Reshaping a nanobody against an NttA domain protein

The starting design is a 121-residue nanobody that sits on a mostly helical surface of its target, a T2SS substrate NttA domain-containing protein from Pseudomonadota. All structures here are models, and every effect on binding comes from a calculation on the interface, not from an experiment.

Target sequence: MNVFNFGRMAGCLFLTVSIPAMANEVSREDWMNGMATALPAYFCKSDQYFRQCFNVTQIECEEMALSTTRICLAQNKNKLPAKLAMPDDGRQWGTVIGRCAGSAYGVSLHKKAVNSSKCNNADNWK

Starting nanobody: QVQLQESGGGLVQPGGSLRLSCAASGRISSAFQVSWFRQAPGKEREFVAVASAAVPIVFYADSVQGRFTVSRDDAKNTVYLQMNSLKPEDTAVYYCAIEDFRGFGPPTRYWGQGTQVTVSA

Co-folded model of the target and the binder:
């Protein structure tokens, strides 16, 4: 069973996973394991901010994104419900973890940040 | 719109201490990063420190490592830079910046107006 199936929505992280129509709960452990896979993969796609706006290889991006995702999951573990009601809990907590991991990624790679009009201004990002 | 106001600058003797404050007004997410930069006369703005608000990750420029500490008070929406063992080369205008991650593209960056720190014998 895929633990995440998010539609596209502006300004929010959506991870595509399949959700069973009748069983819409995912255990905290399963959800956290899914996030540890899904967020690095999403962050490090070739057209994503975390890949394009830092001087990193694909492998460096994935390693840093995994590291920050795991830190953010661990910090929020006790706040996560023991079972997540999909898709709403997945969307809400995916946003929480994704923003935490993205911020931590940027801090961790600050020396590799690209300075350009595209990368420095949210209004210029496609 | 977020507005940032630095305070706590001033004149101090070498070896002294100052604590700079950066108070933010307006809405920011719980997942932002704060940076401190400084600019001495005739020089480009240089990095001093960066910290995540979401997790306990912080980095300092080599020139200030061990002397400067970033902290924050989330209830007051305020970030601090504690500066100890100050040296004449620390003389600069100090700026705070906040990068607010509301999406998964580039963060929105806000700058403070700057506060002068002068270290002289």
């Amino acid at each position: 069973m895929n633990v995440f199936n998010f539609g596209r929505m502006a300004g929010c992280l959506f991870l595509t996973v399949s959700i069973p129509a009748m069983a819409n709960e995912v255990s905290r452990e399963d959800w956290m394991n899914g996030m540890a896979t899904a967020l690095p993969a999403y962050f490090c796609k070739s057209d994503q901010y975390f890949r394009q706006c830092f001087n990193v290889t694909q492998i460096e991006c994935e390693e840093m994104a995994l590291s920050t995702t795991r830190i953010c999951l661990a910090q929020n573990k006790n706040k996560l419900p023991a079972k997540l009601a999909m898709p709403d809990d997945g969307r809400q907590w995916g946003t929480v973890i994704g923003r935490c991991a993205g911020s931590a990624y940027g801090v961790s790679l600050h020396k590799k940040a690209v300075n350009s009009s595209k990368c420095n201004n949210a209004d210029n990002w496609k | 719109q977020v507005q940032l106001q630095e305070s706590g600058g001033g004149l101090v003797q070498p070896g002294g201490s100052l604590r700079l404050s950066c108070a933010a007004s307006g809405r920011i997410s719980s997942a932002f990063q704060v940076s401190w930069f400084r600019q001495a006369p005739g020089k480009e703005r240089e990095f001093v420190a960066v910290a995540s608000a979401a997790v306990p990750i912080v980095f300092y420029a080599d020139s200030v490592q061990g002397r400067f500490t970033v902290s924050r008070d989330d209830a007051k929406n305020t970030v601090y830079l504690q500066m100890n063992s100050l040296k004449p080369e620390d003389t600069a205008v100090y700026y705070c910046a906040i990068e607010d991650f509301r999406g998964f593209g580039p963060p929105t960056r806000y700058w403070g107006q700057g506060t002068q720190v002068t270290v002289s014998a």

Residues are numbered sequentially along each chain, not by an antibody scheme. CDR1 lies against target R99, S103 and V107. CDR2 stretches from target I71 and Q75 to V107 and H110, with framework F47 also touching H110. CDR3 meets the helix around target G102 and the target's aromatic Y42, F43, Y49 and W125. Each variant is made from the incumbent, the best design so far, and compared with it.

The first variant is S30D/F32Y, in CDR1. S30 has no steady contact, while F32 hydrogen bonds to target S103 through its backbone. Predicted binding is stronger, and this becomes the incumbent. Y32 keeps that bond and D30 finds no steady partner, but nanobody S52 gains a hydrogen bond to target S103 and nanobody F101 now packs against target F50. The benefit may be indirect, and neither substitution can be credited alone.

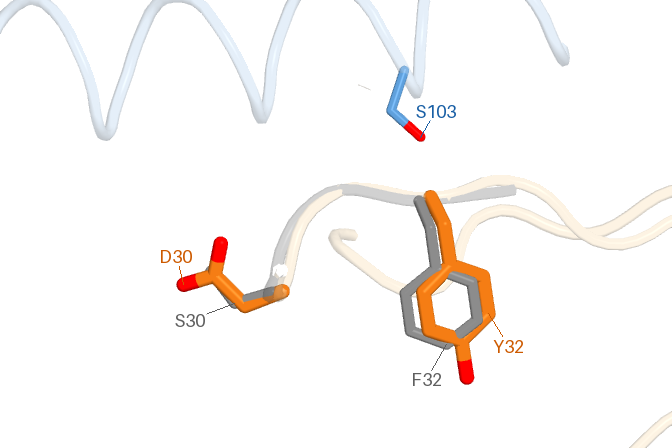
S30D/F32Y near target S103, with old side chains in gray, new ones in orange and target residues in blue. Dashes in these pictures mark polar contacts in a single prediction; the text follows the consensus of the predictions, so the two can differ.

F104Y adds a hydroxyl to a CDR3 ring that rests on target F43 and G98. It is predicted to weaken binding greatly. The tyrosine contacts target K126 instead, and nanobody S52 loses its hydrogen bond. The original site probably cannot accommodate a polar tip.

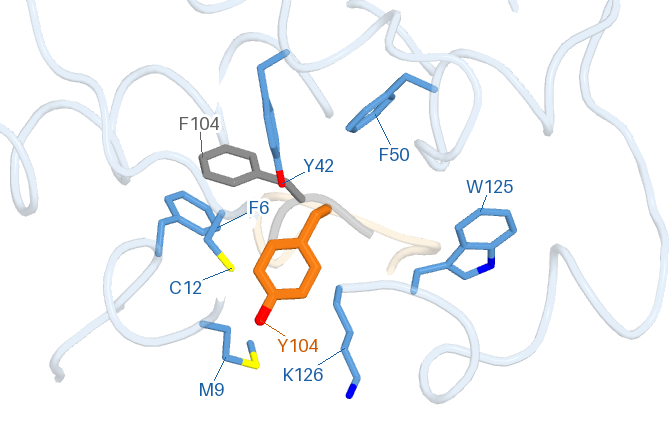
F104Y with target Y42, F50, W125 and K126 among the surrounding residues.

P106V replaces the CDR3 proline that nestles against target Y49, A122 and W125. Predicted binding is much weaker. Valine retains only W125. Proline stacks well on aromatic rings and restrains the backbone, and valine probably does neither job as well.

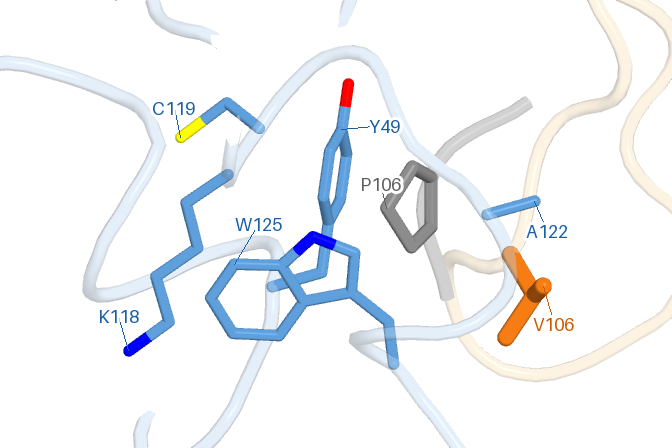
P106V beside target Y49, A122 and W125.

F101D puts an acid in place of the CDR3 ring covering target F50, G102 and S103. The result is far weaker predicted binding. D101 makes a backbone hydrogen bond to target R99, and nanobody V55 reaches target Q75, but the ring's packing is gone. A broad nonpolar face seems to suit the exposed helix surface at the glycine.

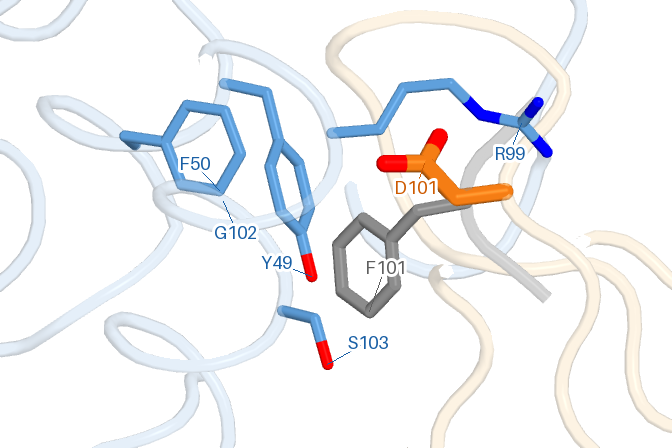
F101D with target Y49, F50, R99, G102 and S103.

Y32W/I57T changes a CDR1 residue whose backbone bonds to target S103 and a CDR2 residue that leans on target V107. Together they are predicted to weaken binding sharply. Both new residues only graze those partners. Nanobody A54 picks up target A104, while V55 loses target I71. Either loosened contact could be responsible.

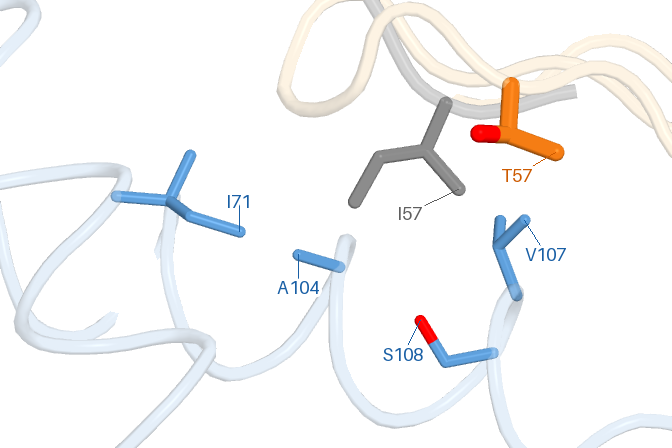
The I57T substitution near target I71, A104, V107 and S108.

I57K changes the same isoleucine on its own, bringing a charge to the contact with target V107. Predicted binding falls steeply. Lysine finds no steady partner, and nanobody Y32 loses its backbone bond. In CDR2, V55 trades target I71 for V107 and A54 gains target A104. As with threonine, the likely problem is the loss of a branched hydrocarbon that fits against valine.

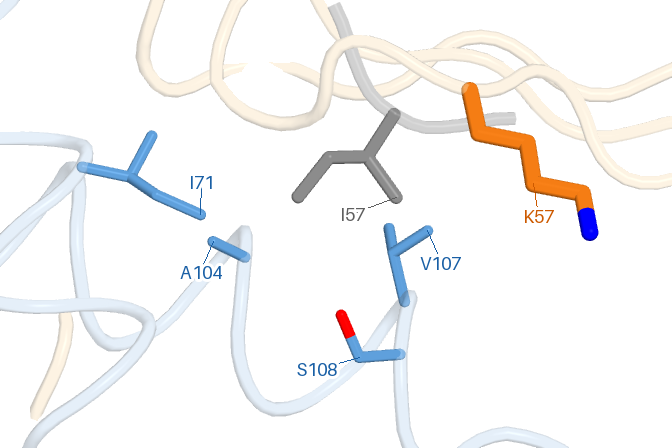
I57K among target I71, A104, V107 and S108.

A54S adds a hydroxyl in CDR2, where alanine touches target C100 and bonds to target Q75 through its backbone. This is predicted to weaken binding. Serine keeps both interactions, so the contacts do not explain the result.

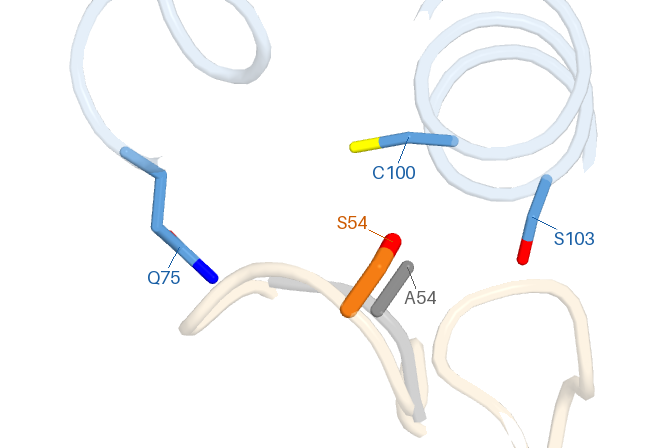
A54S next to target Q75, C100 and S103.

F59W enlarges the CDR2 ring that lies across target V107, S108 and H110. Predicted binding is weaker. Tryptophan holds V107 and H110 but exchanges S108 for target K111, which suggests that the larger ring sits less snugly.

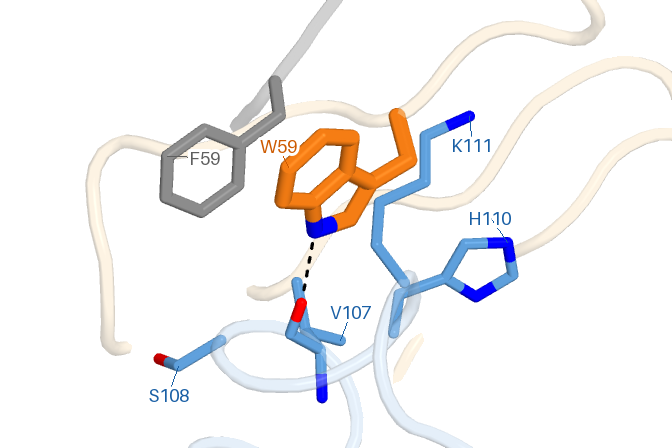
F59W alongside target V107, S108, H110 and K111.

S52G/F104Y removes the CDR2 side chain that bonds to target S103 and touches V107, and again alters the ring on target F43 and G98. The pair gives much weaker predicted binding. Glycine makes no steady contact, and Y104 again shifts to target K126. Nanobody P106 gains target N120, but Y32 loses its backbone bond, and nanobody V50 and F101 come away from target H110 and F50, respectively. Since F104Y is damaging alone, the cost of glycine is unknown.

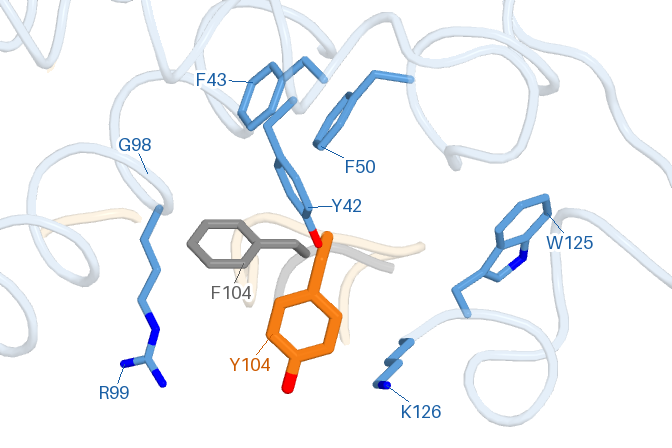
The F104Y substitution with target Y42, F43, F50, G98, W125 and K126.

F101I/R109Y changes two CDR3 residues, the ring on target F50, G102 and S103 and an arginine that just brushes target N120. Predicted binding is far weaker. The model cannot place this variant reliably, so there are no new contacts to read. Losing the ring would fit the F101D result, but R109Y may also contribute.

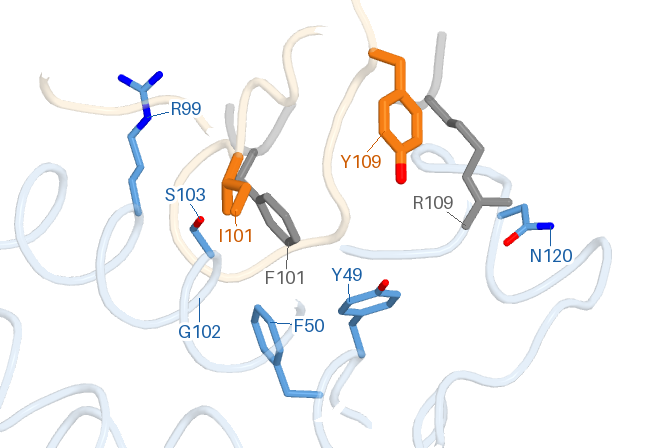
F101I/R109Y with target Y49, F50, R99, G102, S103 and N120.

S52P substitutes proline for the serine that meets target S103 and V107. It is predicted to weaken binding severely. Again, no trustworthy arrangement of the complex emerges. Proline removes the hydroxyl and may distort CDR2, though that remains conjecture.

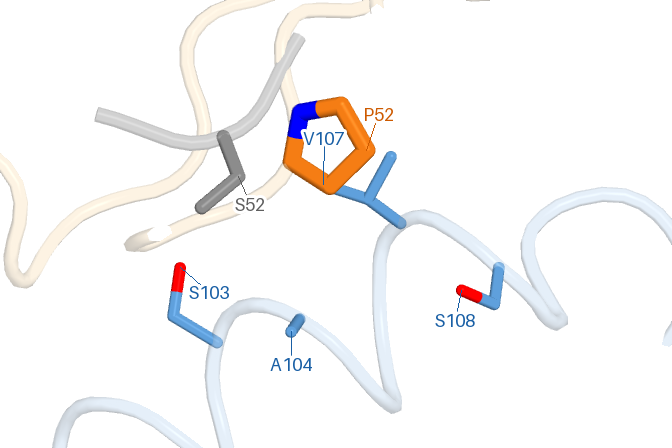
S52P laid onto the earlier design's pose, near target S103, A104, V107 and S108.

P56T/F59H, in CDR2, replaces a proline that skims target Q75 and the ring spanning target V107, S108 and H110. Predicted binding drops a long way. Threonine only grazes target I71 and Q75, and histidine keeps V107 and H110 without S108. Nanobody V50, S52 and F101 also lose their links to target H110, S103 and F50, respectively. Both replacements for F59 give up S108, hinting that phenylalanine fits best, but here a less rigid loop could matter too.

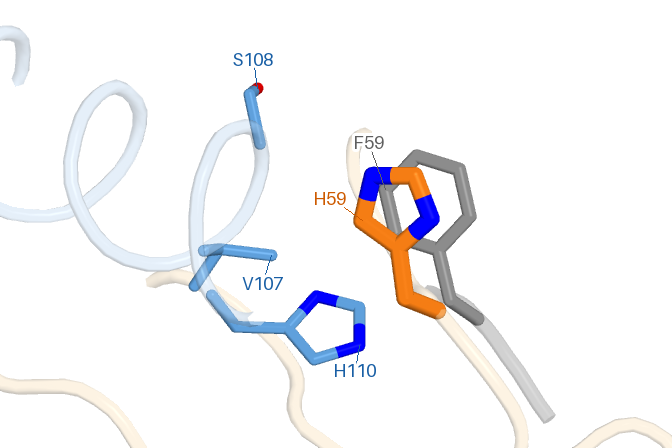
The F59H substitution beside target V107, S108 and H110.

Y32V shrinks the CDR1 residue whose backbone bonds to target S103. This substitution is predicted to weaken binding considerably. Valine hardly reaches S103, and a new salt bridge from nanobody D30 to target K79 does not compensate. Phenylalanine and tyrosine both support the backbone bond, while the valine and tryptophan variants lack it, so a ring of intermediate size may help position the loop.

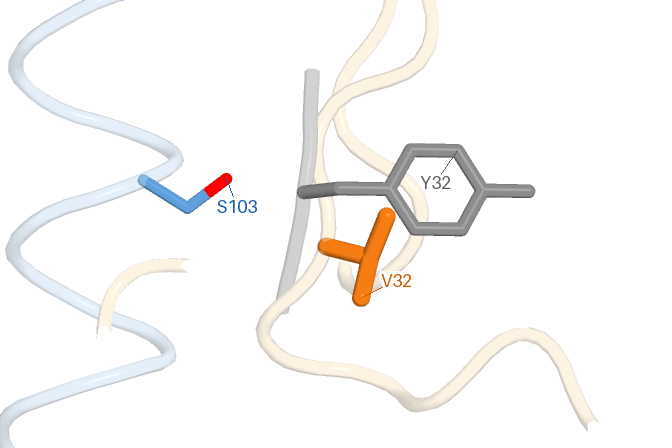
Y32V beside target S103.

A51L enlarges a CDR2 alanine that has only a glancing contact with target V107. Predicted binding is much weaker. Leucine has no steady target contact, nanobody Y32 and S52 lose their bonds to target S103, and F101 leaves target F50. The added bulk probably displaces neighboring parts of the nanobody.

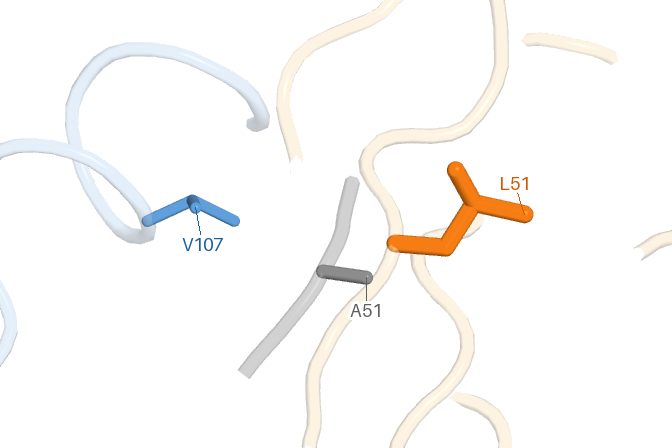
A51L near target V107.

Q33I replaces a CDR1 glutamine that packs against target V107 and hydrogen bonds to its backbone. Predicted binding is far stronger, making this the new incumbent. Isoleucine gives up the hydrogen bond but lies against target S103, G106 and V107. Glycine leaves an opening on the helix surface, and a branched nonpolar side chain plausibly fills it better than an amide does.

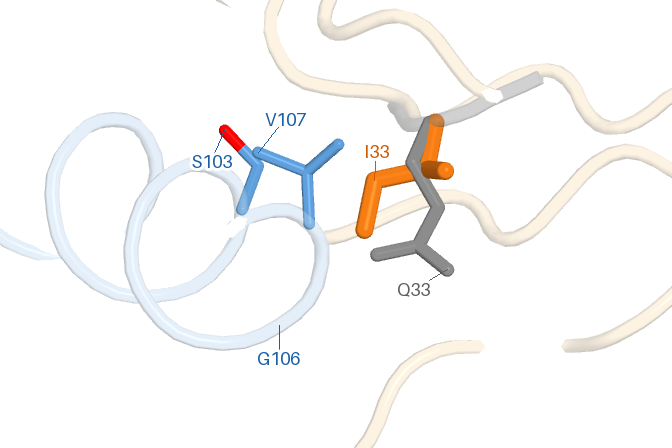
Q33I with target S103, G106 and V107.

The best design overall is S30D/F32Y/Q33I, with much stronger predicted binding than the start and a confidently modelled interface.

Final nanobody: QVQLQESGGGLVQPGGSLRLSCAASGRISDAYIVSWFRQAPGKEREFVAVASAAVPIVFYADSVQGRFTVSRDDAKNTVYLQMNSLKPEDTAVYYCAIEDFRGFGPPTRYWGQGTQVTVSA

In this model, nanobody D30 forms a salt bridge with target R99, and R109 hydrogen bonds to target N120 and the backbone of C119. The bonds from Y32 and S52 to target S103 no longer appear, so they seem not to be essential.

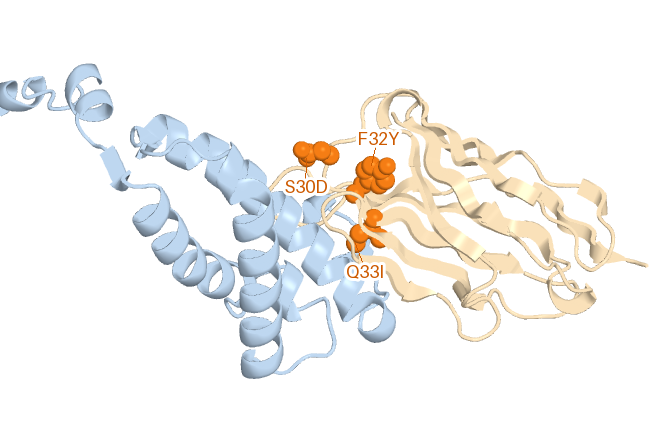
The final complex, with the target in pale blue, the nanobody in pale orange and the side chains that differ from the start as orange spheres.

For this target, the predictions favor close nonpolar packing along the helix from target G98 to H110 and against the nearby aromatics. On the nanobody, that means isoleucine at 33 over target G106, isoleucine at 57 and phenylalanine at 59 around target V107, phenylalanines at 101 and 104 near target G102 and G98, and proline at 106 against target Y49 and W125. They also favor alanine at 51 and 54, serine at 52 and tyrosine at 32, though tyrosine's gain is seen only together with D30. They disfavor charge at 57 or 101, an added hydroxyl at 54 or 104, extra bulk at 51 or 59, proline at 52, and valine at 32 or 106.